Substitutions in a nanobody directed at a Pseudophaeobacter arcticus thermonuclease family protein

The starting design is a 126-residue nanobody that sits against an acidic helix of its target, a thermonuclease family protein from Pseudophaeobacter arcticus. All structures and binding outcomes here are computed, not measured. Residues are numbered sequentially along each chain, without an antibody numbering scheme.

Target sequence: MIKRTIVSTVFAFMAGAVSAADLPKGDSVSARVFMELHNIQRLSAVLDPLLSVPGGAFRIVEGDFLALGNLRIRLMGIEAPEVAQQCNSANGDYWECAAEAEDRIRDMLGSAERIECFGNERDSYGHYLASCKADGLDVGARLVAEGLAWPDQDQGYYLPEAAQAQAAHLGIWQAQTPTPSEWRKLQN

Starting design: EVQLVESGGGLVQAGDSLRLSCTASGRTSSSFHTAWFRQAPGKEREFVSVIRWSSGKTDYADSVRGRFSISADSAKNTVYLQMNSLKPEDTAVYYCAVRRYGIGGSYRNEANYDHWGQGTQVTVSS

Modelled complex:
């Protein structure tokens, strides 16, 4: 067992969804530190993933929402276009931005040898919140960089990727298009 | 940069079949939306067909629907256009084109494609 002082200094965070099987034996202080370490696994490439599967195992339910059997995962840090949402093109037409985002996700997942997802939190509907890598490439980062998804404003992820896509007028940035959150408000 | 090489053009008689191939090479992924356009002498270039690689969805110009079929072989980075029941009015230079994700706009509009092949001639004699 690694000394708690060393672990506490470097990895002082706990996962909220740690199961009893993940707890170290015999020590409640060690259990709290161990659970805090698992809370940060989404932040480091050196941490074990929540899951690791072949790329073809996932299905797209809609947008940034993935399925593996009964397991439901929402990609953390992004907002994908809503299915009914239309995006504006630079020449004044609409384009199928939701379908393009889904096609891109399906391509990254289907062409990858391994998908690794990191995260231990659930949303208010009980879905896992995770960041996923396709053969080491962050799927959310790639979508944002290509102008196929917005960065989630509340989380602050992928801001450099968003800035790059905005500067190049890619995808959703080629014209004014409401974010999925804004679009939903306009439907009321 | 993506490079596109068309092949399979030639001279055939009305009613014959041909298969065109478009092979992509370069640094980028083989996962593009790939389309065929054609340009007959004295006419504007027109849309023929498109395939969206990851979903497999296809679309066709009305003039070729039911006679032409587009398909993809991801292992070879190649898109095929099977042209059956050829007519003299199918005579044209056939171009393949690709568009990356996020370009936007109609799949039928040539302005929305960012890489083009040099074209292959198809001639259908009566």
């Amino acid at each position: 067992m690694i000394k708690r002082t060393i672990v506490s200094t470097v990895f002082a965070f706990m996962a909220g969804a740690v199961s009893a099987a993940d707890l170290p034996k015999g020590d409640s202080v060690s259990a709290r530190v161990f659970m805090e370490l698992h809370n940060i696994q989404r932040l480091s490439a050196v941490l074990d993933p929540l899951l690791s599967v072949p790329g073809g195992a996932f299905r797209i339910v809609e947008g940034d929402f993935l399925a593996l059997g009964n397991l439901r995962i929402r990609l953390m840090g992004i907002e994908a276009p809503e299915v009914a949402q239309q995006c504006n093109s630079a020449n004044g037409d609409y384009w199928e931005c939701a379908a393009e985002a889904e096609d891109r996700i399906r391509d990254m997942l289907g062409s990858a040898e391994r998908i690794e997802c990191f995260g231990n939190e659930r949303d208010s509907y009980g879905h896992y919140l995770a960041s996923c890598k396709a053969d080491g490439l962050d799927v959310g980062a790639r979508l944002v960089a290509e102008g196929l998804a917005w960065p989630d404003q509340d989380q602050g992820y992928y801001l450099p990727e968003a800035a790059q896509a905005q500067a190049a007028h890619l995808g959703i940035w080629q014209a004014q298009t409401p974010t999925p959150s804004e679009w939903r408000k306009l439907q009321n | 940069e993506v490079q596109l090489v068309e092949s399979g053009g030639g001279l055939v008689q009305a009613g014959d079949s041909l298969r065109l191939s478009c092979t992509a090479s370069g640094r980028t992924s083989s996962s593009f939306h790939t389309a065929w356009f054609r340009q007959a002498p004295g006419k504007e270039r027109e849309f023929v067909s498109v395939i969206r690689w990851s979903s497999g969805k296809t679309d066709y110009a009305d003039s070729v629907r039911g006679r032409f079929s587009i398909s993809a072989d991801s292992a070879k980075n190649t898109v095929y256009l099977q042209m059956n029941s050829l007519k003299p009015e199918d005579t044209a230079v056939y171009y393949c084109a690709v568009r990356r994700y996020g370009i936007g706009g109609s799949y039928r509009n040539e302005a929305n494609y960012d890489h083009w092949g040099q074209g292959t001639q198809v001639t259908v004699s009566s």

Binder R52 forms salt bridges with target E96 and D103, and binder R99 forms one with target E100, which also hydrogen-bonds to binder H33, Y107 and the G102 backbone. Binder S31 and S54 meet the helix around target D107, while binder Y101 rests on target D103 and R104. Binder G102 also pairs backbone to backbone with target G171 in a neighboring loop. All substitutions below are in the binder.

Together, F32A and K57I are predicted to make the binder stickier toward the target. F32 has no stable contact, A32 only grazes target E100, and position 57 engages nothing in either form. Elsewhere, binder S54 and Y101 gain hydrogen bonds to target D103 and binder N112 gains one to target N91, while binder Y107 loses its bond to target E100. The benefit may therefore be indirect, through how the loops settle. Both substitutions enter the running best.

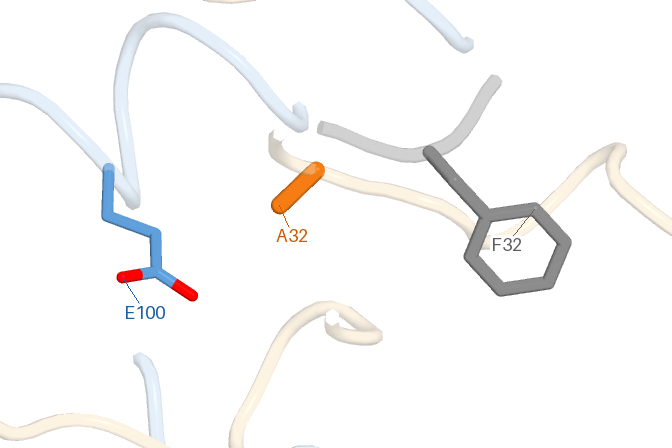
F32A beside target E100, with the old side chain gray, the new one orange and target residues blue. In every panel, a dashed line is a polar contact in that particular model; the discussion ignores those that don't recur across predictions.

Introducing S31I and S54A increases predicted affinity. By now S31 has no persistent contact, and I31 makes none either. S54 hydrogen-bonds to target D103 and lies against target D103, R106 and D107, whereas A54 keeps only the packing on D103. The hydroxyl appears dispensable, although the contacts do not explain the gain. Both substitutions are carried forward.

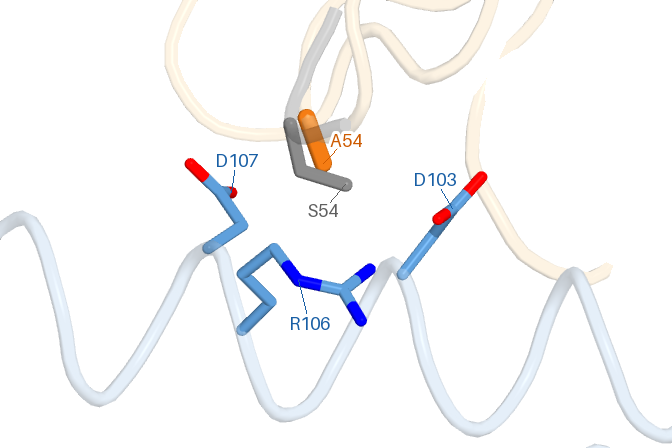
S54A with target D103, R106 and D107.

In the A54Y and N109R variant, modeled recognition of the target is poorer than in the running best. Y54 lies against target D107 instead of D103. R109 replaces a hydrogen bond to target D93 with a salt bridge and leans on target N91, while binder N112 loses its bond to N91. Even a complementary charge may be of little use if it displaces a neighbor.

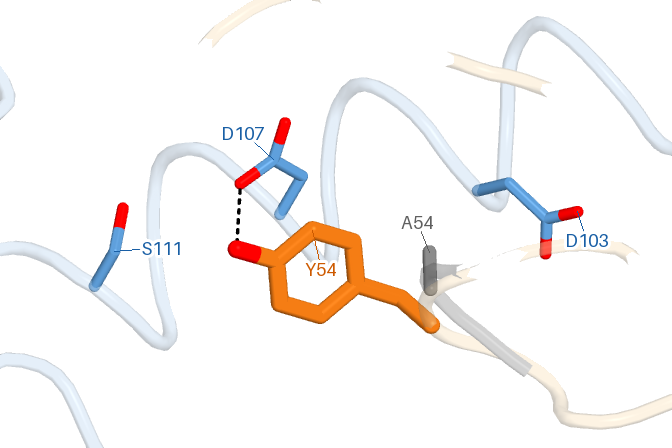
A54Y with target D103, D107 and S111.

With Y101K and N109K, the computed verdict is much weaker binding. No reliable pose emerges, so the lysines cannot be assigned contacts. In the running best, Y101 lies across target E100, D103, R104 and L148, and N109 hydrogen-bonds to target D93. A flexible lysine probably cannot supply the broad, flat surface of the ring.

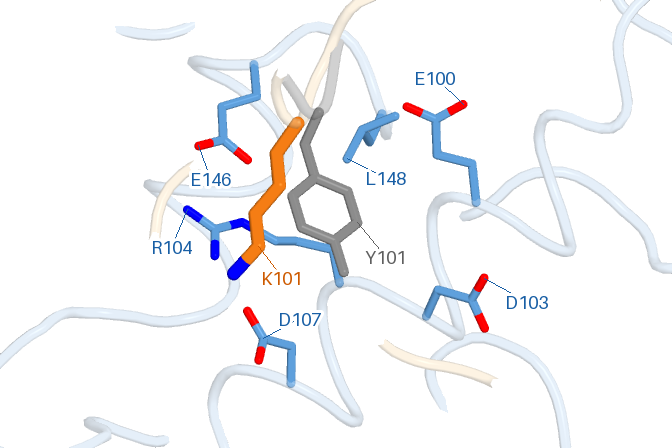
Y101K, laid onto the earlier design's pose, with target E100, D103, R104, D107, E146 and L148.

Modeling S55L, Y101F and I103V together suggests severely impaired binding, with no dependable placement on the target. Before the change, S55 skims target D103 and R106, Y101 packs against the helix, and the I103 backbone hydrogen-bonds to target Q174. Two of the substitutions are conservative and the leucine adds bulk near the helix, but this variant cannot separate their effects.

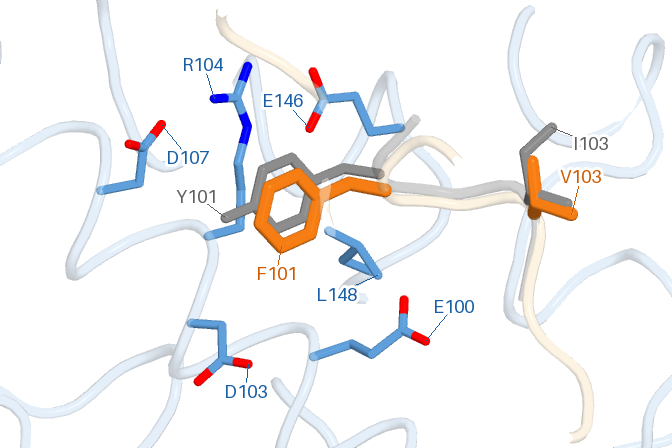
Y101F and I103V with target E100, D103, R104, D107, E146 and L148.

G105S with N109L is predicted to leave the binder far less sticky, and the pose is again unresolved. Leucine cannot reproduce the side-chain hydrogen bond that an asparagine can offer target D93. G105 only brushes target S89, W95 and Q174, but may permit a backbone shape that serine disfavors.

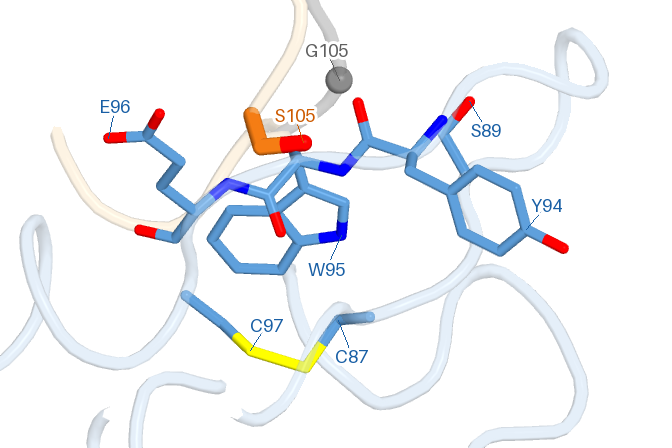
G105S, laid onto the earlier design's pose, with target C87, S89, Y94, W95, E96 and C97.

Introducing S55K, Y101D and N112M sharply lowers expected affinity and yields no credible complex. Aspartate would put a negative charge where the ring meets target E100 and D103. Methionine gives up the amide with which N112 bonds to target N91, and lysine lengthens the lightly engaged position 55. Any of these could contribute.

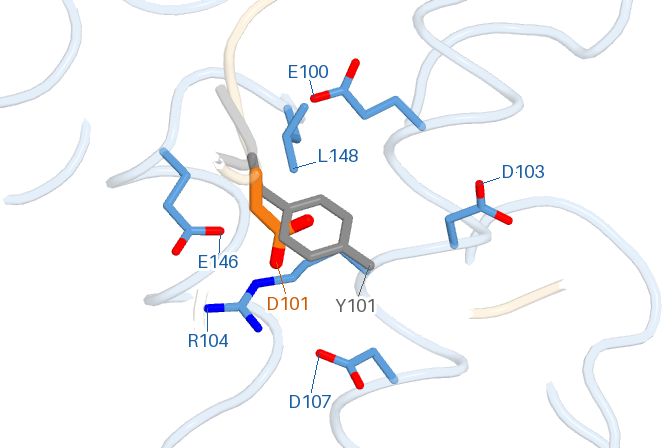
Y101D, laid onto the earlier design's pose, with target E100, D103, R104, D107, E146 and L148.

In the G102N and S106K variant, predicted recognition falls far below that of the running best. N102 keeps the backbone pairing with target G171, but trades the bond to target E100 for one to the backbone of target E146. S106 rests on target D93, whereas K106 only grazes target Y94. Binder Y101 also loses its packing on target E100, and binder N112 its bond to target N91, suggesting that CDR3 shifts at both ends.

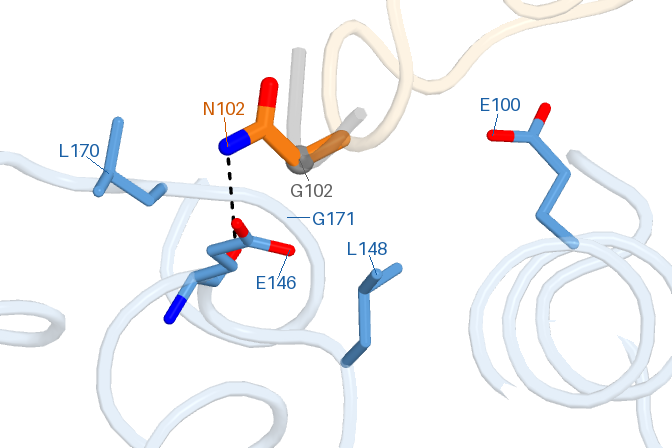
G102N with target E100, E146, L148, L170 and G171.

For R99K and Y101D, the computed verdict is greatly worsened binding, without a trustworthy pose. Lysine retains the charge of R99 but not the reach and forked geometry available for its salt bridge to target E100. Since aspartate also replaces the ring beside that glutamate, the cost of R99K alone is unknown.

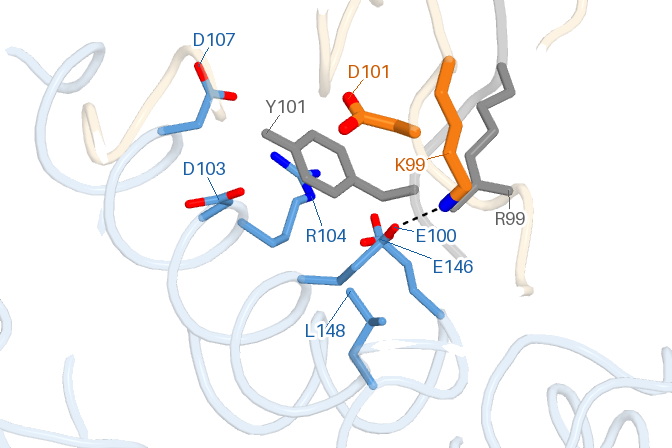
Y101D and R99K with target E100, D103, R104, D107, E146 and L148.

Modeled together, S55R and Y101H appear to impair binding severely, and the binder finds no settled position. Histidine is aromatic but smaller and more polar than tyrosine, so it may cover the helix and target L148 poorly. Arginine at 55 could also be repelled by target R106, which the serine skims.

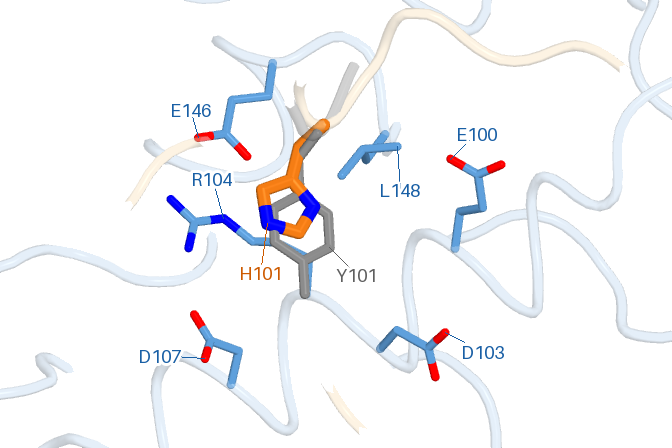
Y101H with target E100, D103, R104, D107, E146 and L148.

G105Y and N112T make the binder less sticky in the prediction. Y105 turns the glycine's marginal contacts into packing against target S89, N91 and Q174, and the binder G104 backbone gains bonds to target S89 and Q174. However, T112 loses the bond to target N91, and binder S106 and N109 both release target D93. The new contacts apparently do not repay these losses.

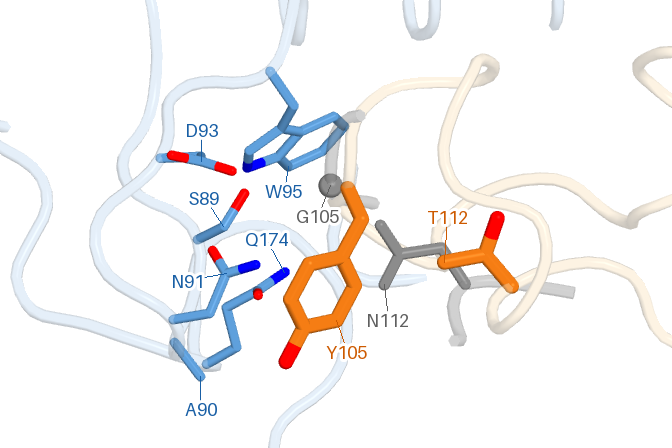
G105Y and N112T with target S89, A90, N91, D93, W95 and Q174.

Introducing A54N and N109T greatly decreases modeled affinity. N54 still rests on target D103 and T109 still hydrogen-bonds to target D93, but binder N112 loses its bond to target N91. So small a change in contacts does not account for the size of the drop.

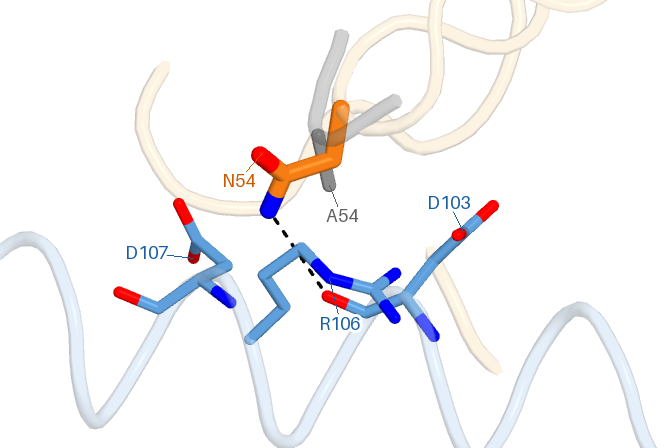
A54N with target D103, R106 and D107.

In the A54H, G102H and A111Q variant, computed recognition is much poorer than in the running best. H54 leaves target D103 to pack and hydrogen-bond with target D107. H102 keeps the pairing with target G171 and lies against target E146 and L170, but loses the backbone bond to target E100. Q111, like the alanine, just reaches target N91. Binder S30 gains a bond to target R104 and binder H33 packs against target E100, so added contacts may here reflect a less favorable seating.

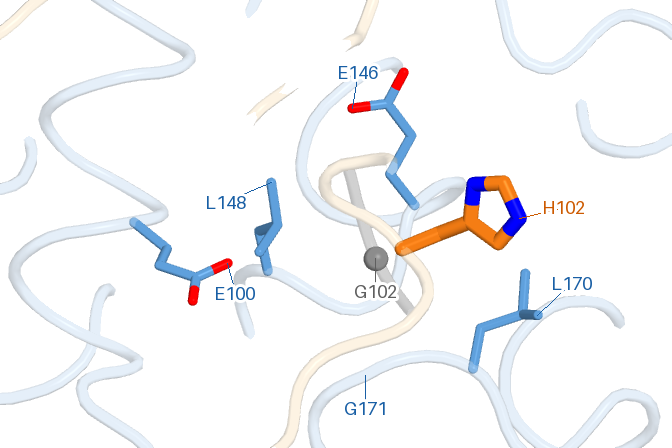
G102H with target E100, E146, L148, L170 and G171.

With R100K and G102S, the predicted verdict is roughly steady binding, and the running best is retained. K100 loses the arginine's faint contact with target E100. S102 keeps the pairing with target G171 and exchanges the bond to target E100 for packing on target E146 and L170. Binder Y101 also slips off target E100, but binder H33 now packs and hydrogen-bonds there, perhaps compensating. Position 102 seems to tolerate a small side chain.

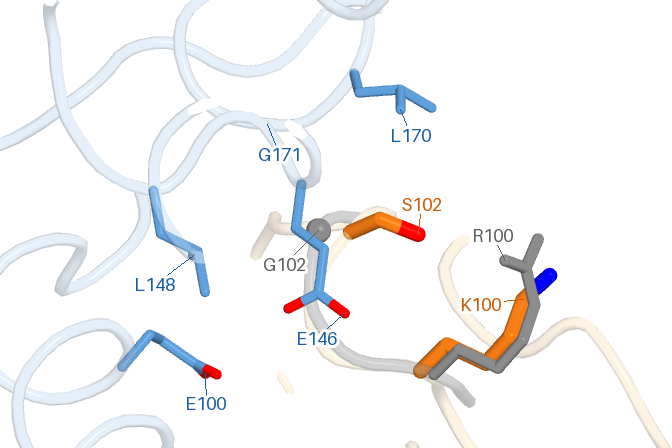
G102S and R100K with target E100, E146, L148, L170 and G171.

G105A and S106K, modeled as a pair, appear to weaken binding drastically and give no convincing pose. The methyl group may restrict the glycine's backbone, while lysine replaces a compact serine resting on target D93. Both variants containing K106 fare badly despite that nearby negative charge, though neither tests it alone.

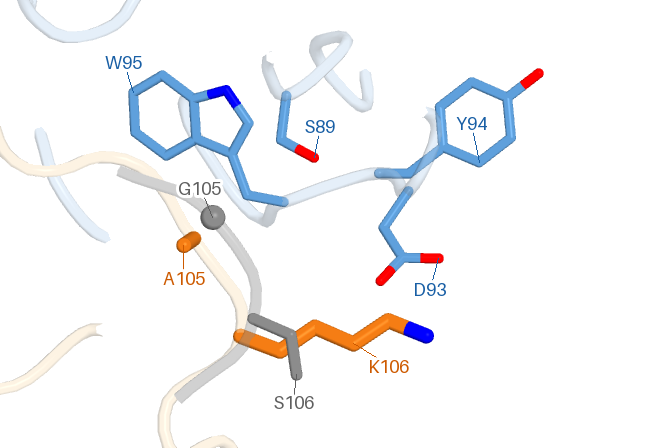
S106K and G105A with target S89, D93, Y94 and W95.

I57K, Y101R and G105P are predicted to render the binder far less sticky, with no reliable placement. Position 57, which makes no lasting contact, reverts to its starting lysine. Arginine replaces the ring next to the like-charged target R104, and proline constrains a flexible stretch of CDR3; either is a plausible cause.

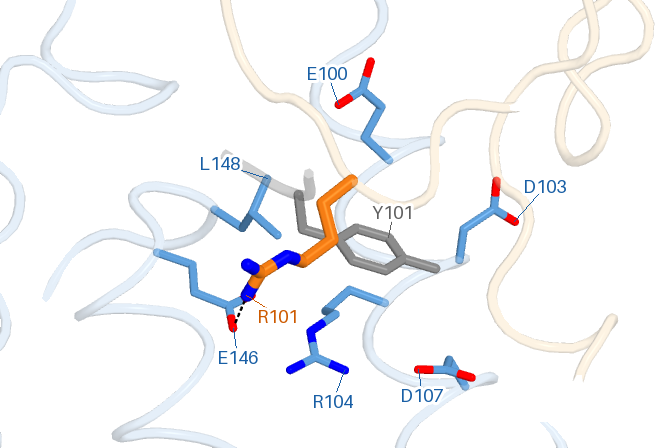
Y101R with target E100, D103, R104, D107, E146 and L148.

Introducing S30G, T34M and Y101F increases predicted affinity. F101 packs against target E100, D103, R104 and L148 just as the tyrosine does, so the hydroxyl seems unnecessary. G30 grazes target D107 as well as the R104 that serine touches, and position 34 stays out of contact. Binder S106 loses its packing on target D93, and binder R52 comes near the like-charged target R106, so the contacts do not explain the gain. The earlier failure of a variant containing F101 probably owes more to S55L, I103V or the combination. All three substitutions are kept.

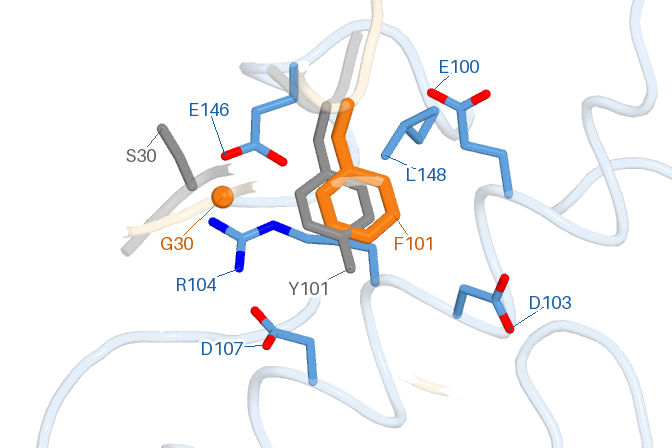
Y101F and S30G with target E100, D103, R104, D107, E146 and L148.

This variant is the overall best, carrying S30G, S31I, F32A, T34M, S54A, K57I and Y101F. It is predicted to bind far better than the starting design, with moderate confidence in the modeled interface.

Final design: EVQLVESGGGLVQAGDSLRLSCTASGRTSGIAHMAWFRQAPGKEREFVSVIRWASGITDYADSVRGRFSISADSAKNTVYLQMNSLKPEDTAVYYCAVRRFGIGGSYRNEANYDHWGQGTQVTVSS

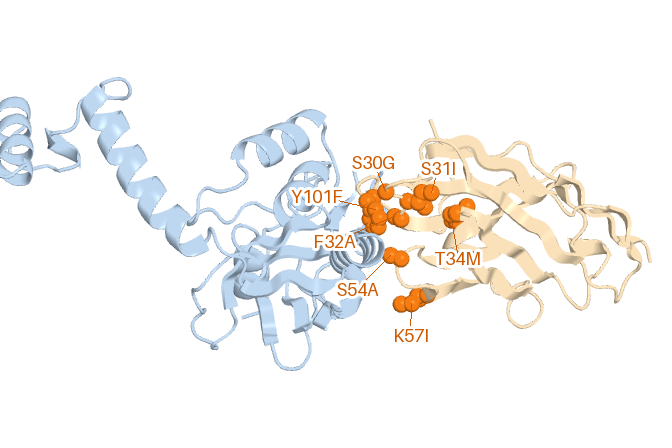
The whole final complex, with the target pale blue, the binder pale orange and side chains that differ from the start as orange spheres.

The predictions favor a binder that meets the acidic helix with arginines at 52 and 99, paired with target D103 and E100. Between them on the target surface, position 101 is best served by phenylalanine or tyrosine lying across target E100, D103, R104 and L148. Small residues are favored at 54 and 55, against the helix around target R106. Glycine, or possibly serine, suits 102, whose backbone pairs with target G171, while the backbone at 103 bonds to target Q174. At target N91 and D93, the favored arrangement keeps binder G105, S106, N109 and N112, with the S106 backbone and N112 supplying the hydrogen bonds in the final design.

The predictions disfavor charged residues or histidine at 101, larger side chains at 54, 55, 102 and 106, replacement of G105, and changes that break the bond from binder N112 to target N91. Extra positive charge is not rewarded merely because the site is acidic. Because every variant combines substitutions, these preferences are inferences from patterns across variants.